Comparing nanobody variants against IscA

The target is IscA, an iron-binding protein from Yersinia pseudotuberculosis serotype O:1b.

Target sequence: MSISISDSAAQRVSAFLNHRGKGLGLRLGVRTSGCSGMAYVLEFVDEINDDDIVFEDKGVKVIIDGKSMVYLDGTELDFVKEGLNEGFKFNNPNVSNECGCGESFNV

The binder starts as this 116-residue nanobody: QLQLVESGGGLVQAGGSLRLSCTASGSTYVMGWFRQGPGKEREFVAYIDIEDGSTYYADSVKGRFTISRDNAKNTLYLQMNSLKSEDTAVYYCAALDEESLMKRVWGKGTRVTVSS

Computed backbone of the complex, before any changes:
């Protein structure tokens, strides 16, 4: 049971934290969405909360609140360069489909 | 907070050249160009990755368009050569904001018209 980050994503996050000059790591989360029920959240973390679960992979702290963990278990955070969609990508084994808008998923 | 200002659009004869510019007012890690022709969906043209300098082009513009960046001026360029009438479009600068990790920011666009 784990969260992981790819080499390319780890390099990007480390560079962003360095440029930002503060932050402990990156929060991966989910929130409810009207499109397909769930949407991903990706944000910098300056403080870790009591109920957070912290993973460290490739020198990057990845922070998940306990309630989000069930949706994100086994997810790899990737950074991809595929023309139109360069950016962070969630490789989530729990996903059953994605909304046509591209920001939502079902498990 | 990231803002993008395009310039350099205009009217040009087929076979001609034009250079577009886009100045960013904040930190970004990927910048690129998209375009929207009459009655068409917005389509990808070119990207440059600020961190490693790698570039990627749509097949329709390879060999004719060159993307580049002046890091000191925080300015993205698109050199468009051998222009064709099908290149007529509004060209939009786009960037990925370093603070809002998953949010793409768009300029207002600059119009390019290629006359035959």
């Amino acid at each position: 049971m784990s969260i992981s980050i790819s080499d390319s994503a780890a390099q990007r996050v480390s560079a962003f934290l360095n440029h930002r000059g503060k932050g402990l790591g990156l929060r991966l989360g989910v929130r409810t969405s009207g499109c397909s029920g769930m949407a991903y959240v990706l944000e910098f973390v300056d403080e870790i909360n009591d109920d957070d679960i912290v993973f460290e992979d490739k020198g990057v702290k990845v922070i998940i609140d306990g309630k989000s963990m069930v949706y994100l278990d086994g997810t790899e955070l990737d950074f991809v360069k595929e023309g139109l969609n360069e950016g962070f990508k969630f490789n989530n084994p729990n996903v059953s489909n994605e909304c046509g808008c591209g920001e939502s998923f079902n498990v | 907070q990231l803002q993008l200002v395009e310039s350099g659009g205009g009217l040009v004869q087929a076979g001609g050249s034009l250079r577009l510019s886009c100045t960013a007012s904040g930190s970004t890690y990927v910048m690129g160009w998209f375009r929207q022709g009459p009655g068409k969906e917005r389509e990808f043209v070119a990207y440059i990755d600020i961190e490693d300098g790698s570039t990627y082009y749509a097949d329709s513009v390879k060999g004719r368009f060159t993307i580049s960046r002046d890091n000191a001026k925080n300015t993205l360029y698109l050199q468009m050569n051998s222009l064709k009438s099908e290149d007529t479009a509004v060209y939009y600068c786009a960037a990925l904001d370093e603070e809002s990790l998953m949010k793409r920011v768009w300029g207002k666009g600059t119009r390019v018209t290629v006359s035959s």

The site on IscA takes in R12 and F16 on a helix, strand residues including Y40, L42, F44, F88 and F90, and loop residues including K81, L84, E86 and E103. Numbering runs sequentially along each chain and follows no antibody scheme. Every structure and outcome here is computed, and none comes from a lab measurement.

1. The first round changes V to A at position 30, E to Y at position 51 and E to L at position 98, one in each binding loop (CDR1, CDR2 and CDR3). The starting nanobody has no reliable placement, so its contacts are unknown. Is this variant predicted to be a stronger binder? Yes, slightly, and it becomes the current lead. A30 grazes target E86, Y51 rests on target A15, and L98 meets target F16. Replacing charges with nonpolar surface may suit the helix, but no single change can take the credit.

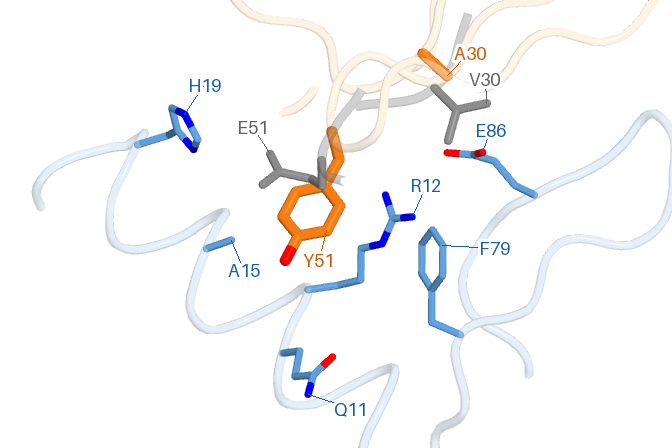
E to Y at position 51 and V to A at position 30 near target R12, A15 and E86, with old side chains gray, new ones orange and target residues blue. The close-ups each come from a single predicted structure, whose polar contacts are dashed; only those that persist from model to model count as bonds in the text.

2. The next change is S to R at position 100, where the CDR3 serine has no lasting contact with IscA. Does this variant retain less predicted affinity than the current lead? No, it holds slightly more, and R100 is carried forward. The arginine finds no steady partner either, so the contacts leave the gain unexplained.

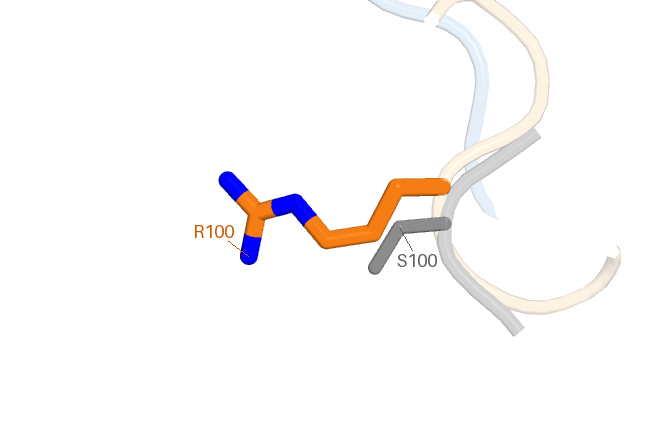
S to R at position 100, with no target residue near enough to draw.

3. This round changes A to L at position 30, Y to D at position 51 and L to E at position 98. A30 brushes target E86, Y51 lies against target R12 and A15, and L98 touches target F16, H19 and F44. If you ordered this variant, should you expect better or worse binding? Far worse, and it is set aside. The nanobody cannot be placed with confidence. Acids facing nonpolar surface and extra bulk at position 30 could both contribute.

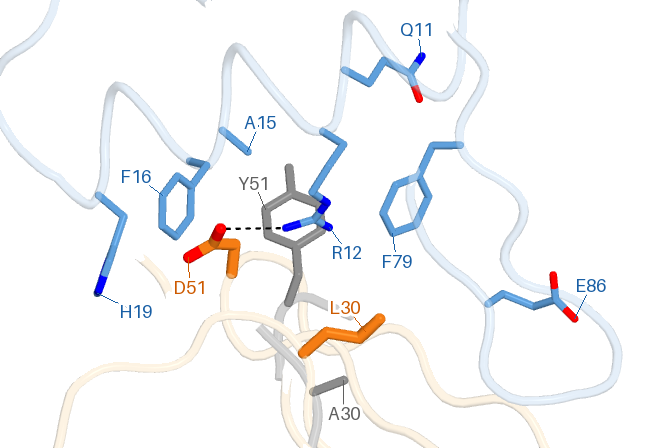
Y to D at position 51 and A to L at position 30, near target R12, A15, F16 and E86.

4. Here the only change is L to W at position 98, where leucine sits against target F16, H19 and F44. Is predicted binding lost? Yes, it declines, and L98 stays. No dependable arrangement emerges for the complex. Tryptophan is also hydrophobic, so its size or shape is the likely problem.

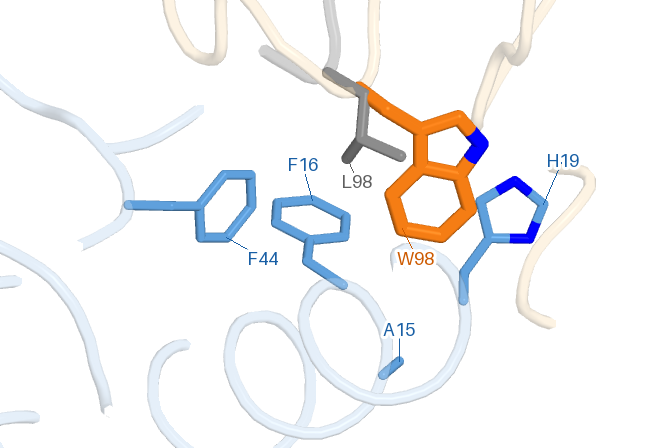
L to W at position 98, beside target F16, H19 and F44.

5. Changing Y to E at position 51 replaces the ring that leans on target R12 and A15. Is this variant modelled as a stronger binder? No, it binds about as well, and Y51 remains. E51 touches target F16 and hydrogen bonds to target H19, while binder L101 gains a backbone hydrogen bond with target L42. This tolerance suggests that the tyrosine is not the main source of the gain in round 1.

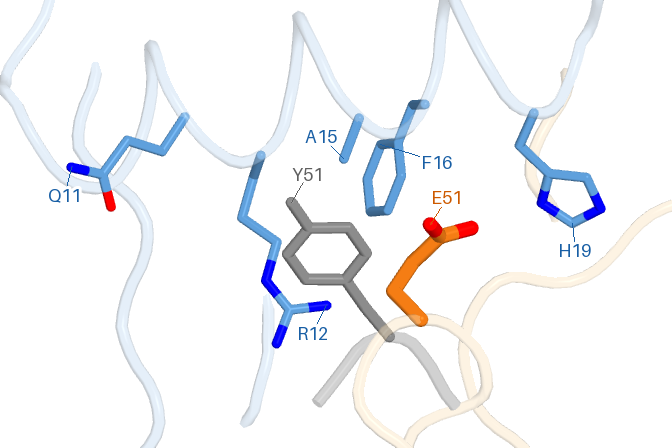
Y to E at position 51, near target R12, A15, F16 and H19.

6. In CDR2, S to Q at position 54 lengthens a residue that hydrogen bonds to target K81. Does the variant retain less computed affinity? No, about the same, and the current lead stands. Q54 has no consistent partner, while binder Y51 leaves target A15 and hydrogen bonds to target H19. The serine's bond seems either dispensable or offset by such adjustments.

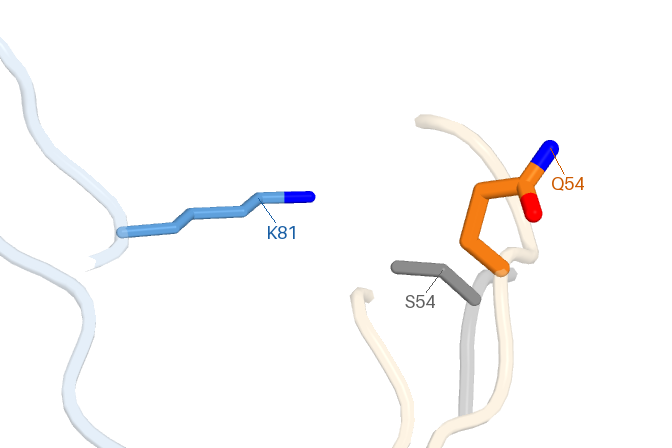
S to Q at position 54, beside target K81.

7. Next is L to M at position 101, a CDR3 residue nestled among target F16, L42, F44 and F88. For someone weighing an order, is binding predicted to be better or worse? Worse, so L101 is kept. The variant has no trustworthy placement. This hydrophobic patch may prefer compact, branched leucine to the longer, more flexible methionine.

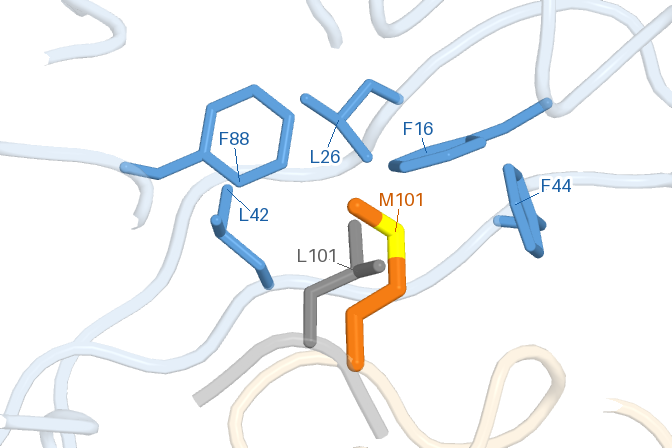
L to M at position 101, among target F16, L26, L42, F44 and F88.

8. This round changes D to Y at position 52, where the CDR2 aspartate forms salt bridges with target R12 and K81. Is binding lost in the prediction? Yes, it falls, and D52 stays. Where the nanobody sits becomes uncertain. A bulky, neutral ring cannot pair with those positive charges as an acid does, which probably explains the drop.

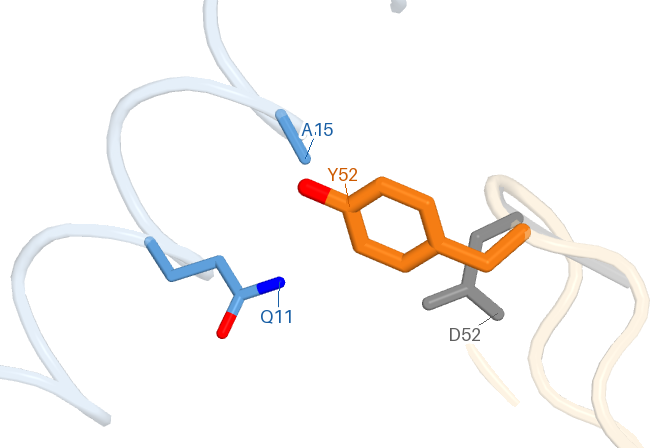
D to Y at position 52 near target Q11 and A15, with the old binder overlaid on the new pose.

9. Three CDR3 changes come together: L to G at position 96, D to G at position 97 and L to E at position 98. L96 rests on target E86, D97 has no regular partner, and L98 meets target F16, H19 and F44. Is this expected to be a stronger binder? No, a far weaker one, and the current lead holds. No reliable complex results. The glycines may loosen the loop while glutamate removes a hydrophobic contact, but their effects cannot be separated.

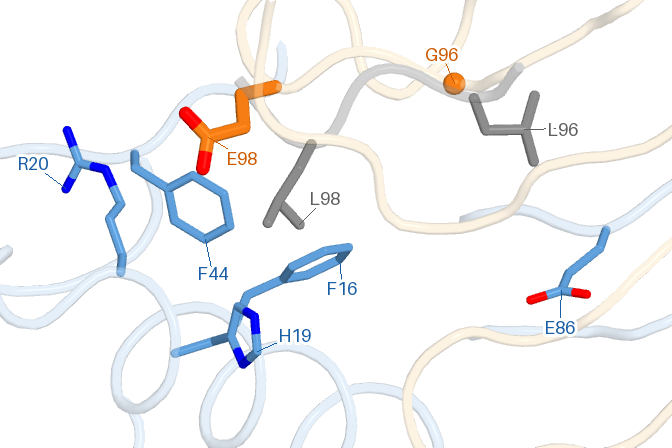
L to E at position 98 and L to G at position 96, near target F16, H19, F44 and E86.

10. Changing L to V at position 98 shortens the side chain that reaches target F16, H19 and F44. Does this variant retain less predicted affinity? Yes, it retains less, so leucine remains. V98 only skims target H19 and F44, the nanobody shifts, and binder S54 loses its hydrogen bond to target K81. Taken with round 4, this suggests a narrow size preference, with valine too short and tryptophan too large.

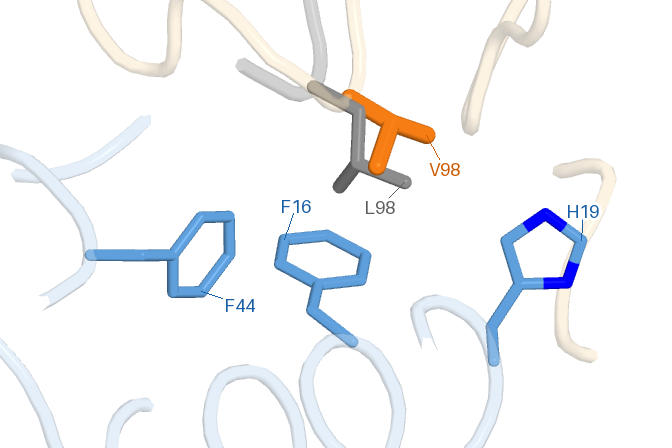
L to V at position 98, facing target F16, H19 and F44.

11. At the base of CDR3, L to F at position 96 replaces a side chain lying against target E86. Would ordering this variant buy better or worse predicted binding? Worse, and the change is dropped. With no convincing placement, there are no new contacts to read. A rigid aromatic ring may fit poorly beside this acidic loop residue.

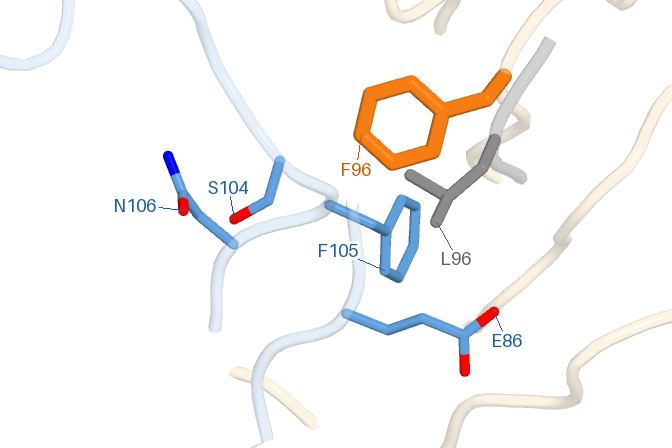
L to F at position 96, near target E86, S104, F105 and N106.

12. At the edge of CDR2 comes Y to H at position 47. The tyrosine touches target E86 and hydrogen bonds to it. Is modelled binding lost? No, it is gained, and H47 joins the current lead. Histidine keeps both interactions, and binder L101 adds a backbone hydrogen bond with target L42. The smaller ring may let the nanobody settle more comfortably, though that backbone bond also appears in round 5 without a gain.

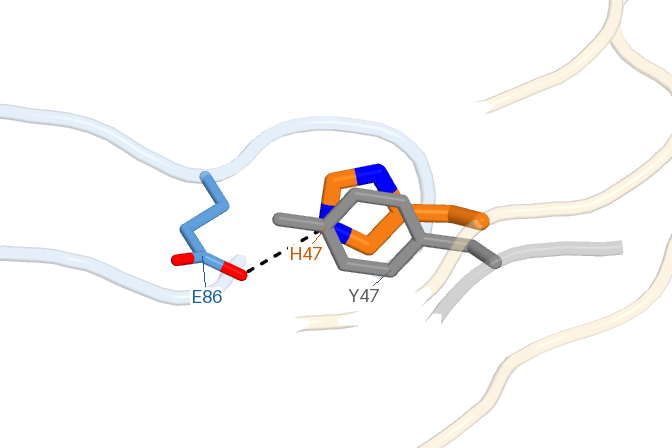
Y to H at position 47, beside target E86.

13. This round changes L to K at position 96, D to G at position 97 and L to E at position 98. In the current lead, L96 contacts target E86, D97 has no stable contact, and L98 touches target F16 and F44. Is the variant predicted to be a stronger binder? No, it is weaker and is not kept. K96 hydrogen bonds to the backbone of target E86, but E98 hardly reaches the two rings. Lost hydrophobic contact is a plausible cause, though the other changes may share the blame.

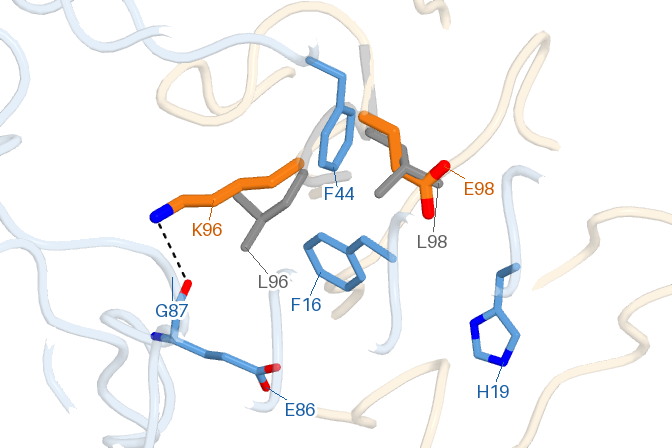
L to E at position 98 and L to K at position 96, near target F16, F44, E86 and G87.

14. Changing K to L at position 103 removes a CDR3 charge with no persistent target contact. Does the variant retain less computed affinity? Probably so, and K103 stays. Leucine also fails to engage IscA, while binder L98 picks up target H19. These contacts do not account for the apparent decline.

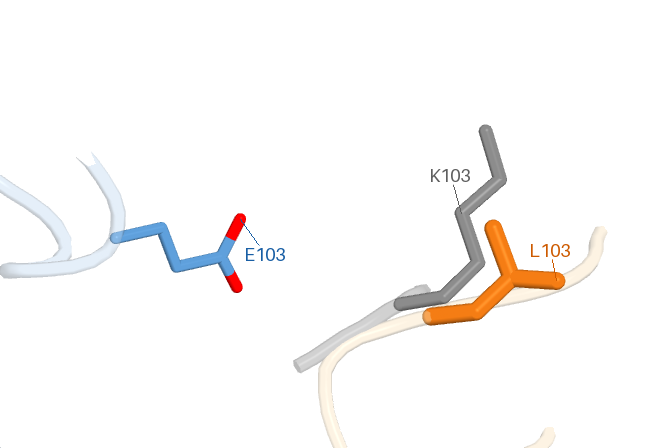
K to L at binder position 103, near target E103.

15. Next is M to V at position 102, where the CDR3 methionine spans target Y40, L42, F90 and E103. If you were placing an order, should you expect better or worse binding? Neither, it is about the same, and M102 remains. Valine loses target E103 but keeps the hydrophobic partners, which suggests that they matter more than side chain length here.

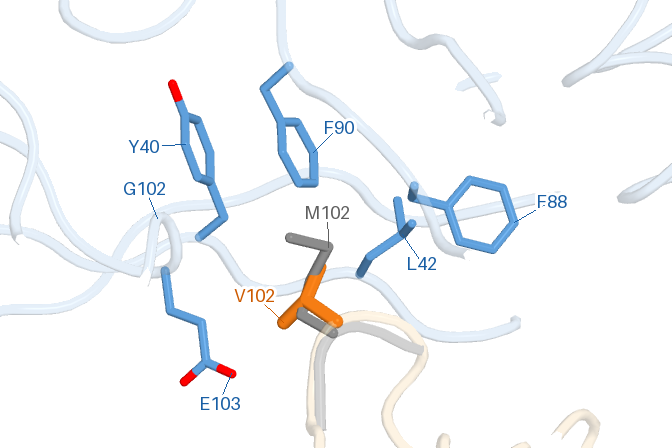
M to V at position 102, among target Y40, L42, F88, F90 and E103.

16. Changing R to K at position 104 preserves the charge of a CDR3 residue with no settled partner. Is predicted binding lost? It probably declines, so R104 is retained. K104 touches target V107 and hydrogen bonds to its backbone, while binder L98 loses target F44 and binder M102 loses target E103. New contacts with the tail of IscA may not repay those losses.

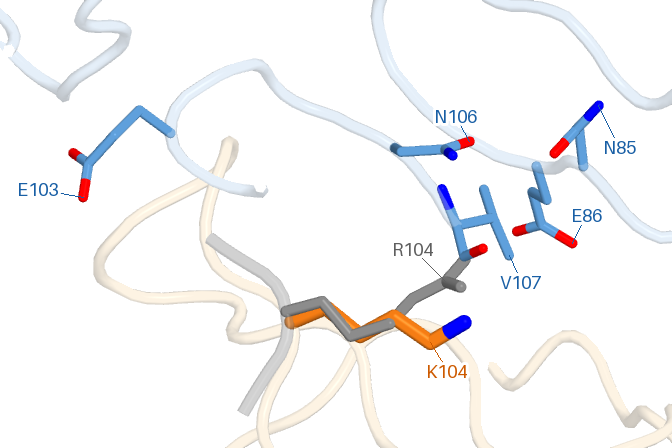
R to K at position 104, near target N85, E86, E103 and V107.

17. This round changes H to Y at position 47, L to E at position 98 and R to N at position 100. H47 hydrogen bonds to target E86, L98 sits on target F16 and F44, and R100 just brushes target L42. Is this modelled as a stronger binder? No, a weaker one, and the current lead stands. Y47 keeps the bond to E86, E98 trades the rings for a hydrogen bond to target H19, and N100 has no steady contact. Each change removes a residue from an earlier gain, so all may contribute.

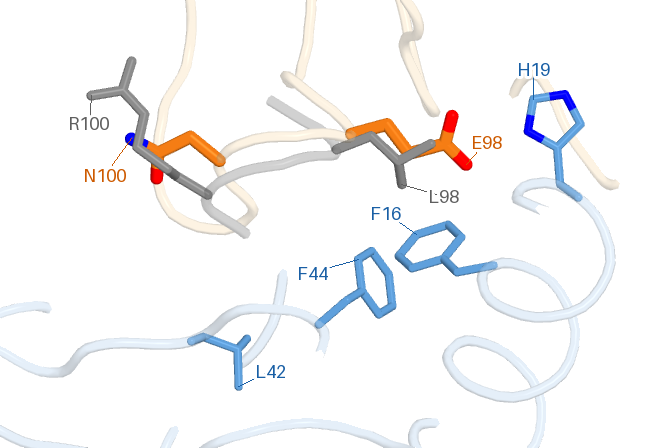
L to E at position 98 and R to N at position 100, near target F16, H19, L42 and F44.

18. Changing L to R at position 96 puts a charge where leucine rests on target E86. Does this variant retain less predicted affinity? No, it holds more and becomes the current lead. R96 hydrogen bonds to the backbone of target E86 and forms a salt bridge with target E103, while binder F34 and R104 gain contacts with target L84. Arginine's reach and charge probably suit these acidic loops. Lysine in round 13 makes the backbone bond without the salt bridge, though its companion changes prevent a clean comparison.

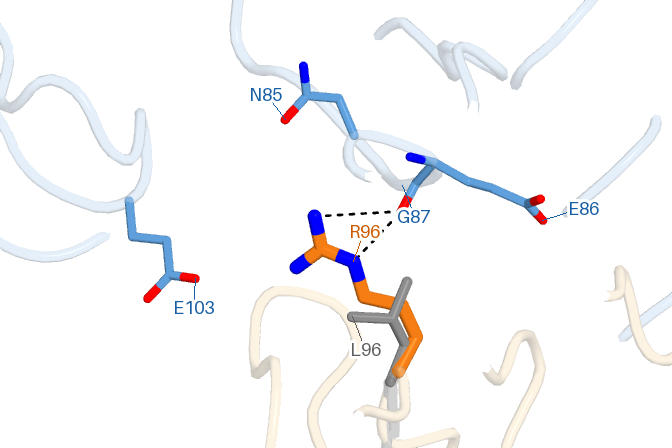
L to R at position 96, near target N85, E86, G87 and E103.

The round 18 design is the best overall, differing from the start by A30, H47, Y51, R96, L98 and R100. It is predicted to bind far better than the starting nanobody, with moderate confidence in the modelled interface.

Final sequence: QLQLVESGGGLVQAGGSLRLSCTASGSTYAMGWFRQGPGKEREFVAHIDIYDGSTYYADSVKGRFTISRDNAKNTLYLQMNSLKSEDTAVYYCAARDLERLMKRVWGKGTRVTVSS

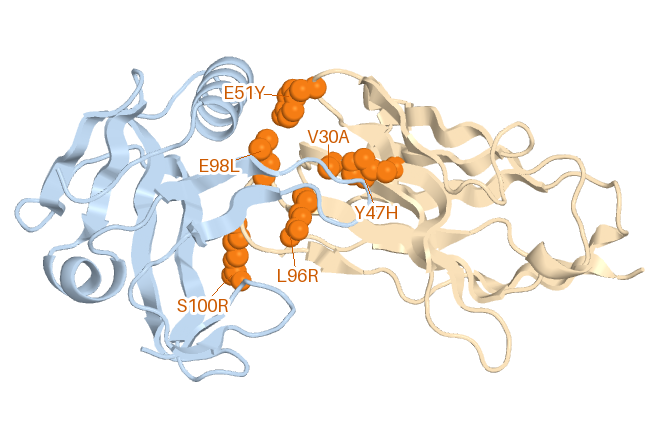
The whole final complex, with IscA pale blue, the nanobody pale orange and side chains that differ from the start as orange spheres.

So what does IscA want from a binder? On its hydrophobic face, the predictions favor well-fitted aliphatic side chains: leucine at binder position 98 against target F16, and leucine at 101 against target L42, F44 and F88. Position 102 accepts methionine or valine beside target Y40, L42 and F90. Binder Y29 also covers target F16, F79 and F88, though no round tests it.

Around that face, the predictions favor complementary polar groups: aspartate at binder position 52 for target R12 and K81, histidine at 47 for target E86, and arginine at 96 for the E86 backbone and target E103. Binder positions 51 and 54 look more forgiving. Arginine at 100 is slightly favored, and binder K103 and R104 are probably best left alone.

The predictions argue against tryptophan or valine at binder position 98, methionine at 101, tyrosine at 52 and phenylalanine at 96. Glutamate at 98 and glycines at 96 and 97 also look worth avoiding, although they are only tested alongside other changes.